The target, a DksA/TraR C4-type zinc finger domain-containing protein from Cryobacterium: MPSNPLTPDELHAFDLLLTEHRTEITDKIQGLADTFAGVQGARSDGSTDGAHDAEASSLRTEWSRMSKFQGEFATELDAIDRALARVADGSYGFCSRGGERIGQERLEYRPASELCIDCARQLESSRRR

The starting design, a 63-residue minibinder: SRYVRALIKLIEQFLDLANAGYSPSTEEAVDMGESFLKYLNEADKDKRYEIVEIGGKWYLREA

Modelled complex:
């Protein structure tokens, strides 16, 4: 009986997939921050398009929404980092609650999954009570 | 202009996030793009822009 439901090659493939996802998210977050700073700078350099009253600019609202948006990605990055740790310690592919195998199709779709579908449903049901 | 180009790039980056399916939700990413679309259409006197969904993917295009 294998001790891990995934072969070493499959584990390596998921490690690469997780690493790619982390890089993509990090790059997208940084790209958004850089581009938004460029929008603010270009608007401030303009004549009357908002250059004189940056505090009264509606971009303050967009800045607040941007910061919240970026914070929501931090939750996904944390999940990816936990999944990479599970690849490294040999526990990737096992449900963290019940220890049963997480379906490979679920891992291919959501490689940072920590719970099999049954445990995920149980957690949701207990919160609704 | 630099401002117009930066707005286009920013909107496209939000739509790229929506199309990739990452958290937060697709709806929130599109909503962020829509909020900047107003600034883009104010700033660019020569063109008008819209955000469209084609085949389940979101794009910025000239209207």
């Amino acid at each position: 009986m294998p001790s891990n439901p995934l072969t070493p090659d499959e584990l390596h493939a998921f490690d690469l997939l997780l690493t790619e996802h982390r890089t993509e998210i990090t790059d997208k977050i940084q790209g958004l921050a850089d581009t938004f700073a460029g929008v603010q700078g270009a608007r401030s350099d303009g004549s009357t398009d908002g250059a004189h009253d940056a505090e009264a600019s509606s971009l303050r609202t967009e800045w607040s929404r941007m910061s919240k948006f970026q914070g929501e990605f931090a939750t996904e990055l944390d999940a990816i980092d936990r999944a990479l740790a599970r690849v490294a310690d040999g526990s990737y592919g096992f449900c963290s609650r019940g220890g049963e195998r997480i379906g490979q199709e679920r891992l291919e779709y959501r490689p940072a999954s920590e719970l099999c579908i049954d445990c995920a449903r149980q957690l949701e049901s207990s919160r609704r009570r | 202009s630099r401002y117009v180009r930066a707005l286009i790039k920013l909107i496209e980056q939000f739509l790229d996030l929506a199309n990739a399916g990452y958290s937060p939700s697709t709806e929130e990413a599109v909503d962020m793009g829509e909020s900047f679309l107003k600034y883009l259409n104010e700033a660019d006197k020569d063109k008008r822009y819209e955000i469209v969904e084609i085949g389940g993917k979101w794009y910025l295009r000239e209207a």

The site is mostly helical, with target residues L32, F36, V39, M66, F69 and F73 forming a hydrophobic strip bordered by polar and charged side chains. The binder meets it with two helices and the loop between them. Every substitution below is in the binder, and the residues it contacts are the target's. All structures and outcomes come from computational prediction of the interface, not from measurement.

The first variant, L10Q with P24I, is predicted to be neutral. In helix 1, glutamine keeps leucine's contacts with target T35 and F36, trading V39 for hydrogen bonds to the backbone of L32 and F36. In the loop, isoleucine adds F69 to proline's partners, E72 and F73. The starting design remains the running best.

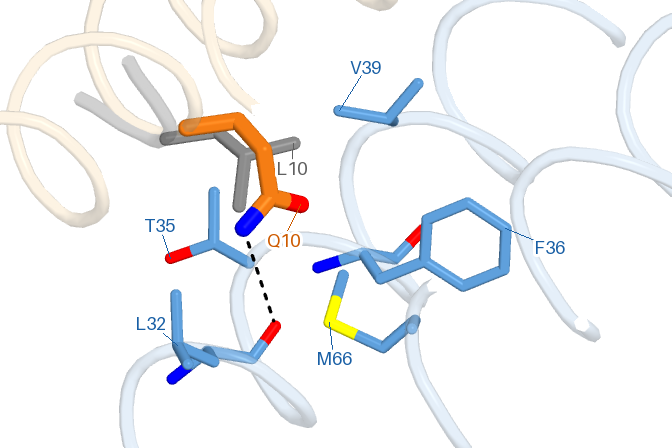
L10Q near target L32, T35, F36 and V39, with the old side chain gray, the new one orange and target residues blue. These views use one predicted model apiece and draw its polar contacts as dashes; the discussion ignores those that don't recur across predictions.

With L10A and Q13L, predicted affinity falls sharply. Alanine only grazes target T35 and V39 and no longer reaches F36. Leucine at 13 rests against L32 but cannot make glutamine's hydrogen bonds to T35 and the G31 backbone. Neighboring binder residues lose contacts too, suggesting that helix 1 sits less snugly, though either substitution could be responsible.

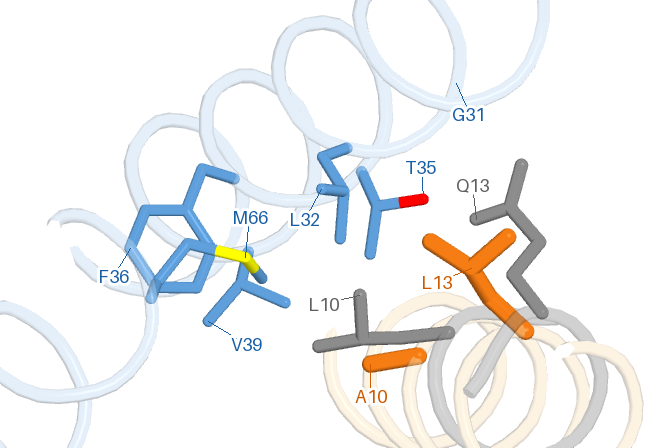
Q13L and L10A beside target G31, L32, T35, F36 and V39.

Y22L, P24I and S35Y together leave predicted binding unchanged. Tyrosine at 35, in helix 2, reaches target T61, E62 and R65 and hydrogen bonds to the S58 backbone, where serine made little contact. Meanwhile, the new loop residues give up E24, K28, E72 and F73, touching only H21, I25 and E76. Gains and losses may cancel.

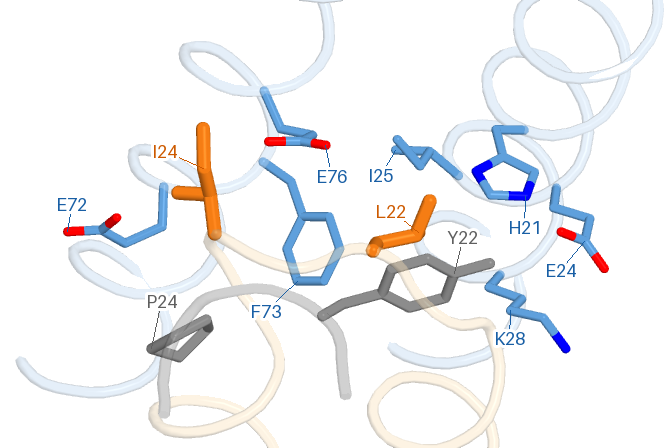
Y22L and P24I with target H21, E24, I25, K28, E72, F73 and E76.

Pairing Y22H with Y39V is predicted to be neutral. Histidine preserves the hydrogen bond to target E24 but covers less of the hydrophobic surface. Valine at 39, in helix 2, loses tyrosine's hydrogen bonds to S58 and E62 and its packing against R43 and L59, so these appear dispensable.

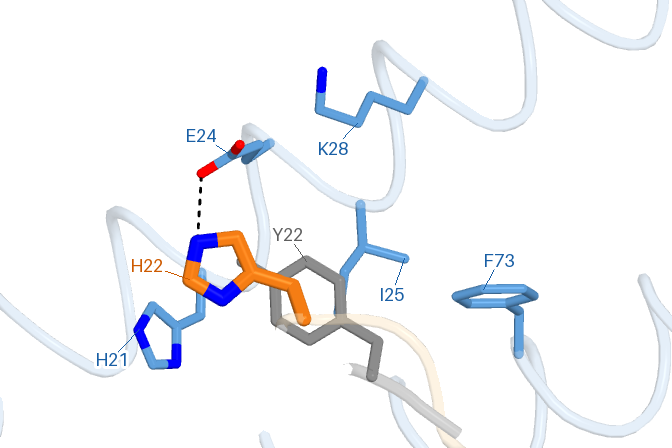
Y22H near target H21, E24, I25, K28 and F73.

Predicted affinity holds steady with Y22W and P24R. Tryptophan retains only target F73, and arginine finds no stable partner despite the nearby glutamates. The contacts do not explain why these losses cost so little.

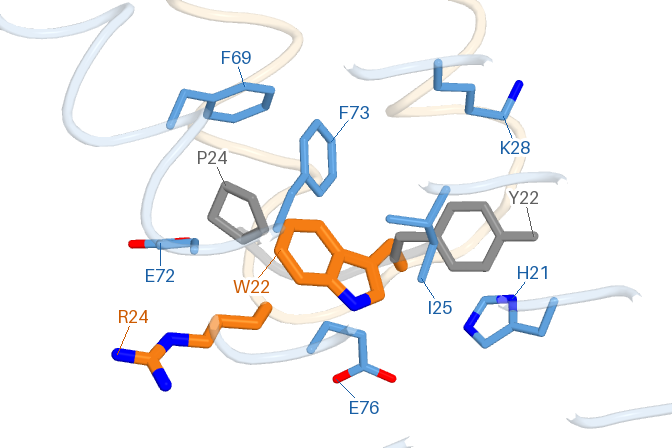
Y22W and P24R beside target I25, K28, F69, E72 and F73.

The combination of F14Y, E28D and F36Y is predicted to be neutral. Tyrosine at 14 keeps target L32 and F69 but loses M66, while tyrosine at 36 still meets the target's own F36 and E62. Aspartate, like glutamate, lies against F69 and near the like-charged E72. These conservative changes largely preserve the chemistry.

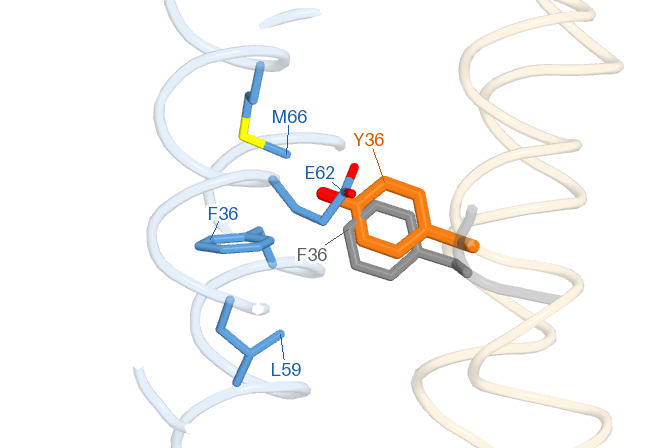
F36Y among target F36, L59, E62 and M66.

R2D, L10I and F36I are together predicted to impair binding. Aspartate removes the salt bridge to target D45, isoleucine at 10 loses V39, and isoleucine at 36 hardly reaches target F36. Thinner coverage of the hydrophobic strip is a plausible cause, but no substitution is isolated.

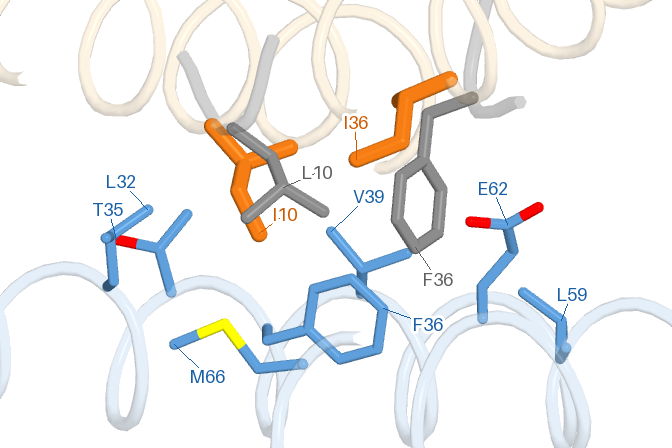
L10I and F36I facing target T35, F36, V39 and E62.

With D31E and Y39M, predicted binding is unchanged. Either acid at helix 2 position 31 merely brushes target R65. Methionine gives up tyrosine's hydrogen bonds and only skims S58 and E62, again suggesting that position 39 contributes little.

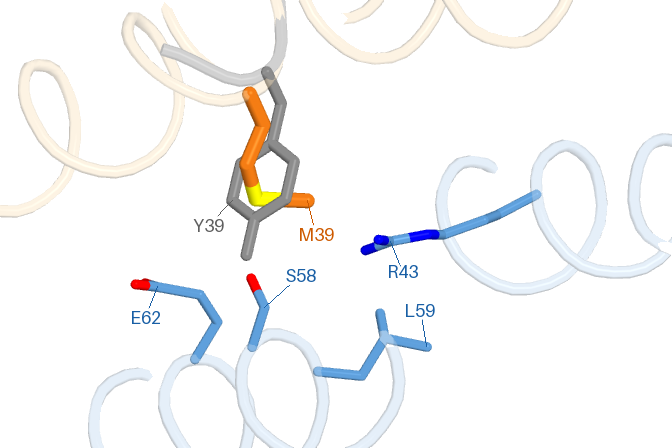
Y39M near target R43, S58, L59 and E62.

Q13S with P24N is also predicted to be neutral. Serine loses the bond to the target G31 backbone, but touches L32 and still hydrogen bonds to T35, which may be the more useful interaction. Asparagine loses proline's packing against E72 and F73.

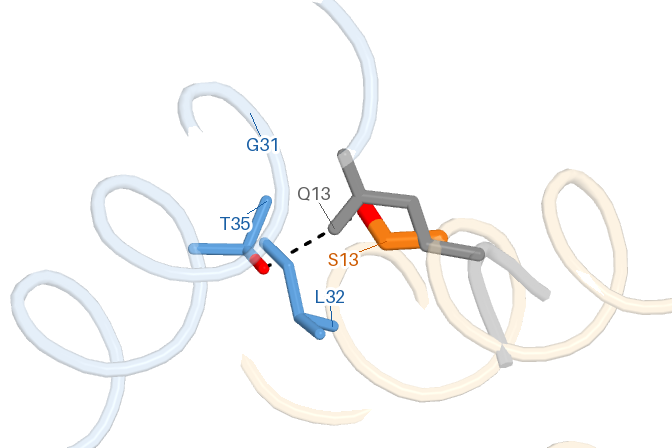
Q13S beside target G31, L32 and T35.

Y22E and D31E leave predicted affinity about where it was. Glutamate at 22 exchanges tyrosine's packing and hydrogen bond for a position near the like-charged target E24, and residue 31 loses its faint contact with R65. Solvent around the loop may soften the repulsion.

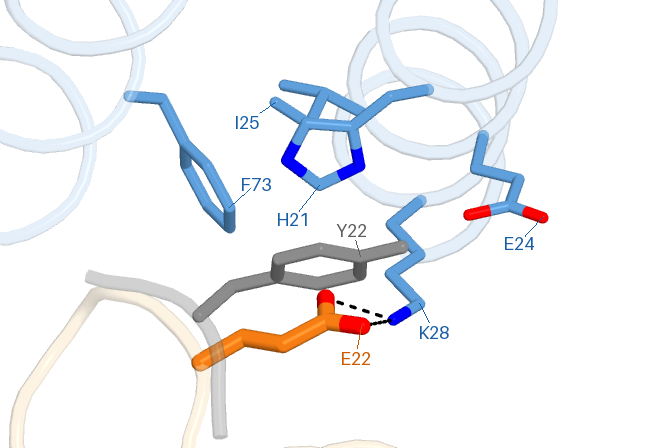
Y22E with target H21, E24, I25, K28 and F73.

The trio R2N, Y22K and D31H is predicted to be neutral. Asparagine cannot form the salt bridge to target D45, lysine has no lasting contact, and histidine only brushes R65. The salt bridge seems expendable, although new contacts, from binder F14 to target W63 and binder S35 to target R65, may compensate.

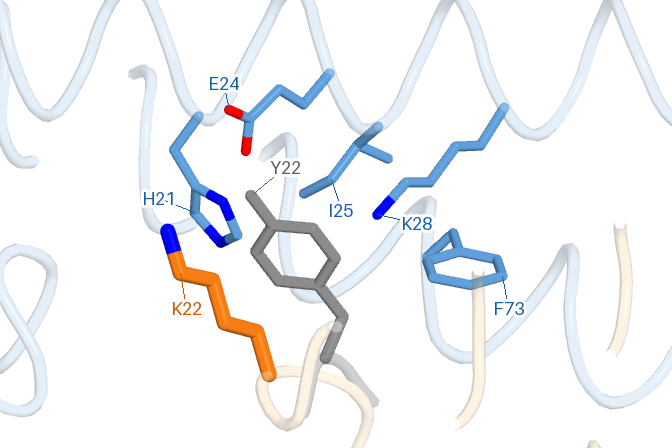
Y22K near target H21, E24, I25, K28 and F73.

When Y22K comes with E28Q and S35T, predicted binding is again unchanged. Lysine only grazes target Y109, and threonine settles against E62. Glutamine keeps F69 while removing the negative charge beside E72, which brings no evident benefit in this combination.

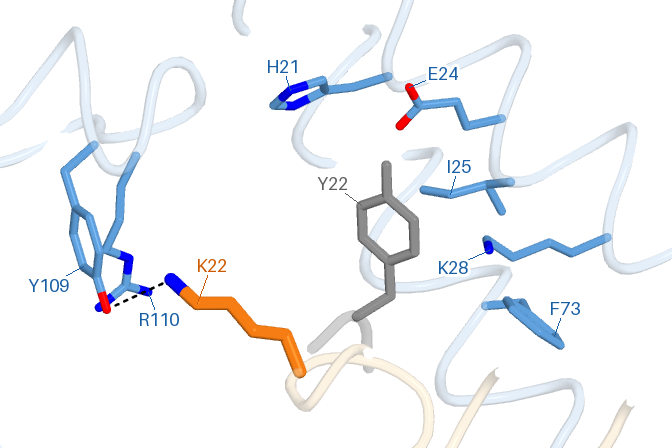
Y22K with target E24, K28, F73, Y109 and R110.

Predicted affinity decreases with L17E, E28D and Y39D. Glutamate at 17, in helix 1, gains a salt bridge to target K28 but loses L32 and puts a charge against F69 and F73. Aspartate at 39 replaces tyrosine's hydrogen bonds with a like charge near E62, while residue 28 keeps its contacts. Since E28D appeared in a neutral variant, the other two acids are the likelier causes.

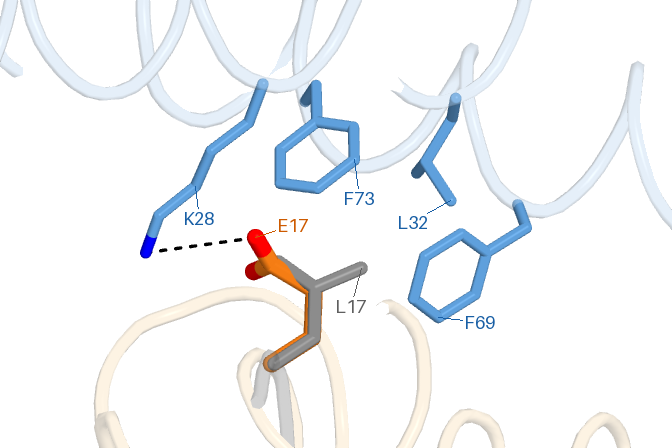
L17E among target K28, L32, F69 and F73.

Y3R plus E28K is predicted to be neutral. Arginine at 3, early in helix 1, keeps target A42 and R43 but loses V39 and the hydrogen bond to R43. Lysine turns the repulsion with E72 into a salt bridge but leaves F69, and binder R2 loses its bridge to D45. These changes may offset one another.

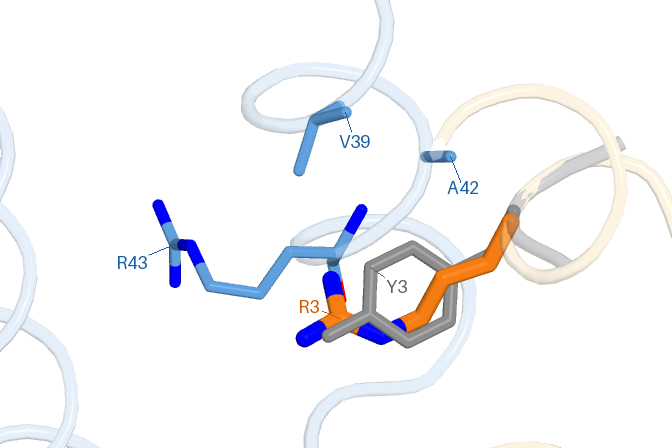
Y3R beside target V39, A42 and R43.

L17F and F36K produce no appreciable change in predicted binding. Phenylalanine stays on the hydrophobic strip, exchanging target F69 for I29. Lysine still lies against target F36 and adds a salt bridge to E62, so its long carbon chain and charged tip seem to suit this boundary.

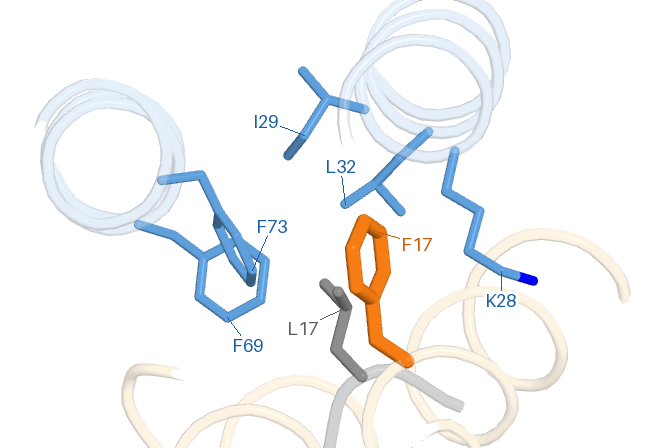
L17F among target K28, I29, L32, F69 and F73.

With L17I and S35Y, predicted affinity rises, and this variant becomes the running best. Isoleucine keeps leucine's partners, target K28, L32, F69 and F73. Tyrosine lies along E62 and R65, which serine scarcely reached, and hydrogen bonds to the E62 backbone. That added surface may help, but S35Y was also part of a neutral variant, so it cannot take sole credit.

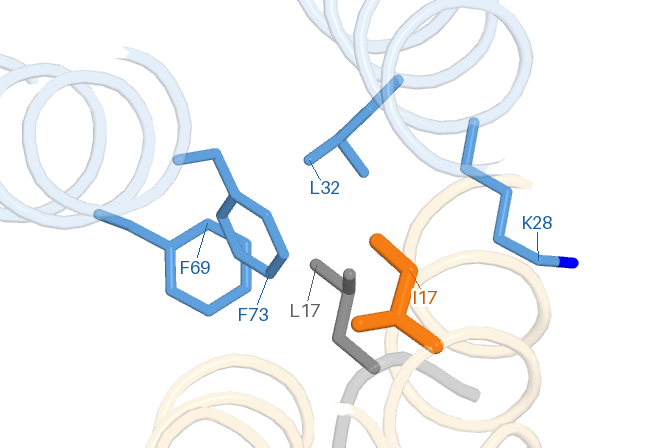
L17I among target K28, L32, F69 and F73.

Adding Y22L, S23G and P24I to that design is predicted to improve binding, and all three are kept. Leucine loses the hydrogen bond to target E24 but maintains packing with H21, E24, I25 and K28. Serine and proline had no stable contacts in the running best. Now glycine skims E76 and R110, isoleucine nestles against F69, E72, F73 and E76, and the backbone of binder S25 hydrogen bonds to E72. Y22L, P24I and S35Y were neutral together earlier, so glycine's flexibility or L17I may help the loop settle.

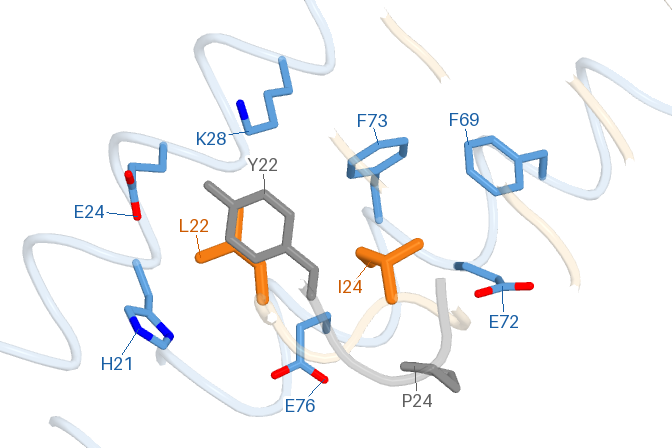
Y22L and P24I with target H21, E24, K28, F69, E72, F73 and E76.

The best design overall carries L17I, Y22L, S23G, P24I and S35Y, and its predicted binding is greatly improved over the start, with a confidently modelled interface.

Its sequence: SRYVRALIKLIEQFLDIANAGLGISTEEAVDMGEYFLKYLNEADKDKRYEIVEIGGKWYLREA

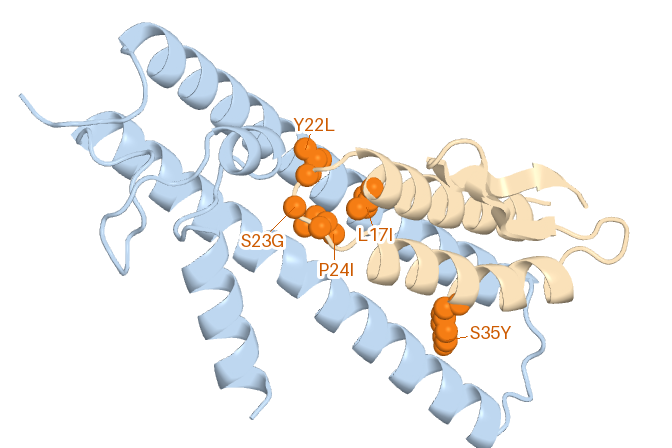
The whole final complex, with the target pale blue, the binder pale orange and the side chains that differ from the start as orange spheres.

For this target, the predictions favor continuous cover of the hydrophobic strip. Binder position 10 suits a side chain of leucine's reach against target T35, F36 and V39, position 14 an aromatic ring over L32 and F69, and position 17 a hydrophobic residue between K28, L32, F69 and F73. Position 13 suits a hydrogen-bonding partner for target T35, and position 36 an aromatic or long side chain across target F36 and E62. The best combination adds tyrosine at 35 along target E62 and R65, and a leucine-glycine-isoleucine loop at 22 to 24 that reaches from I25 to F73.

Positions 2, 22, 28, 31 and 39 tolerate varied side chains, and no variant that adds a salt bridge at a substituted position improves predicted binding. The predictions disfavor alanine at 10 together with leucine at 13, isoleucines at 10 and 36 together with aspartate at 2, and the combination that puts acids at 17, against the target's aromatic rings, and at 39, beside its E62.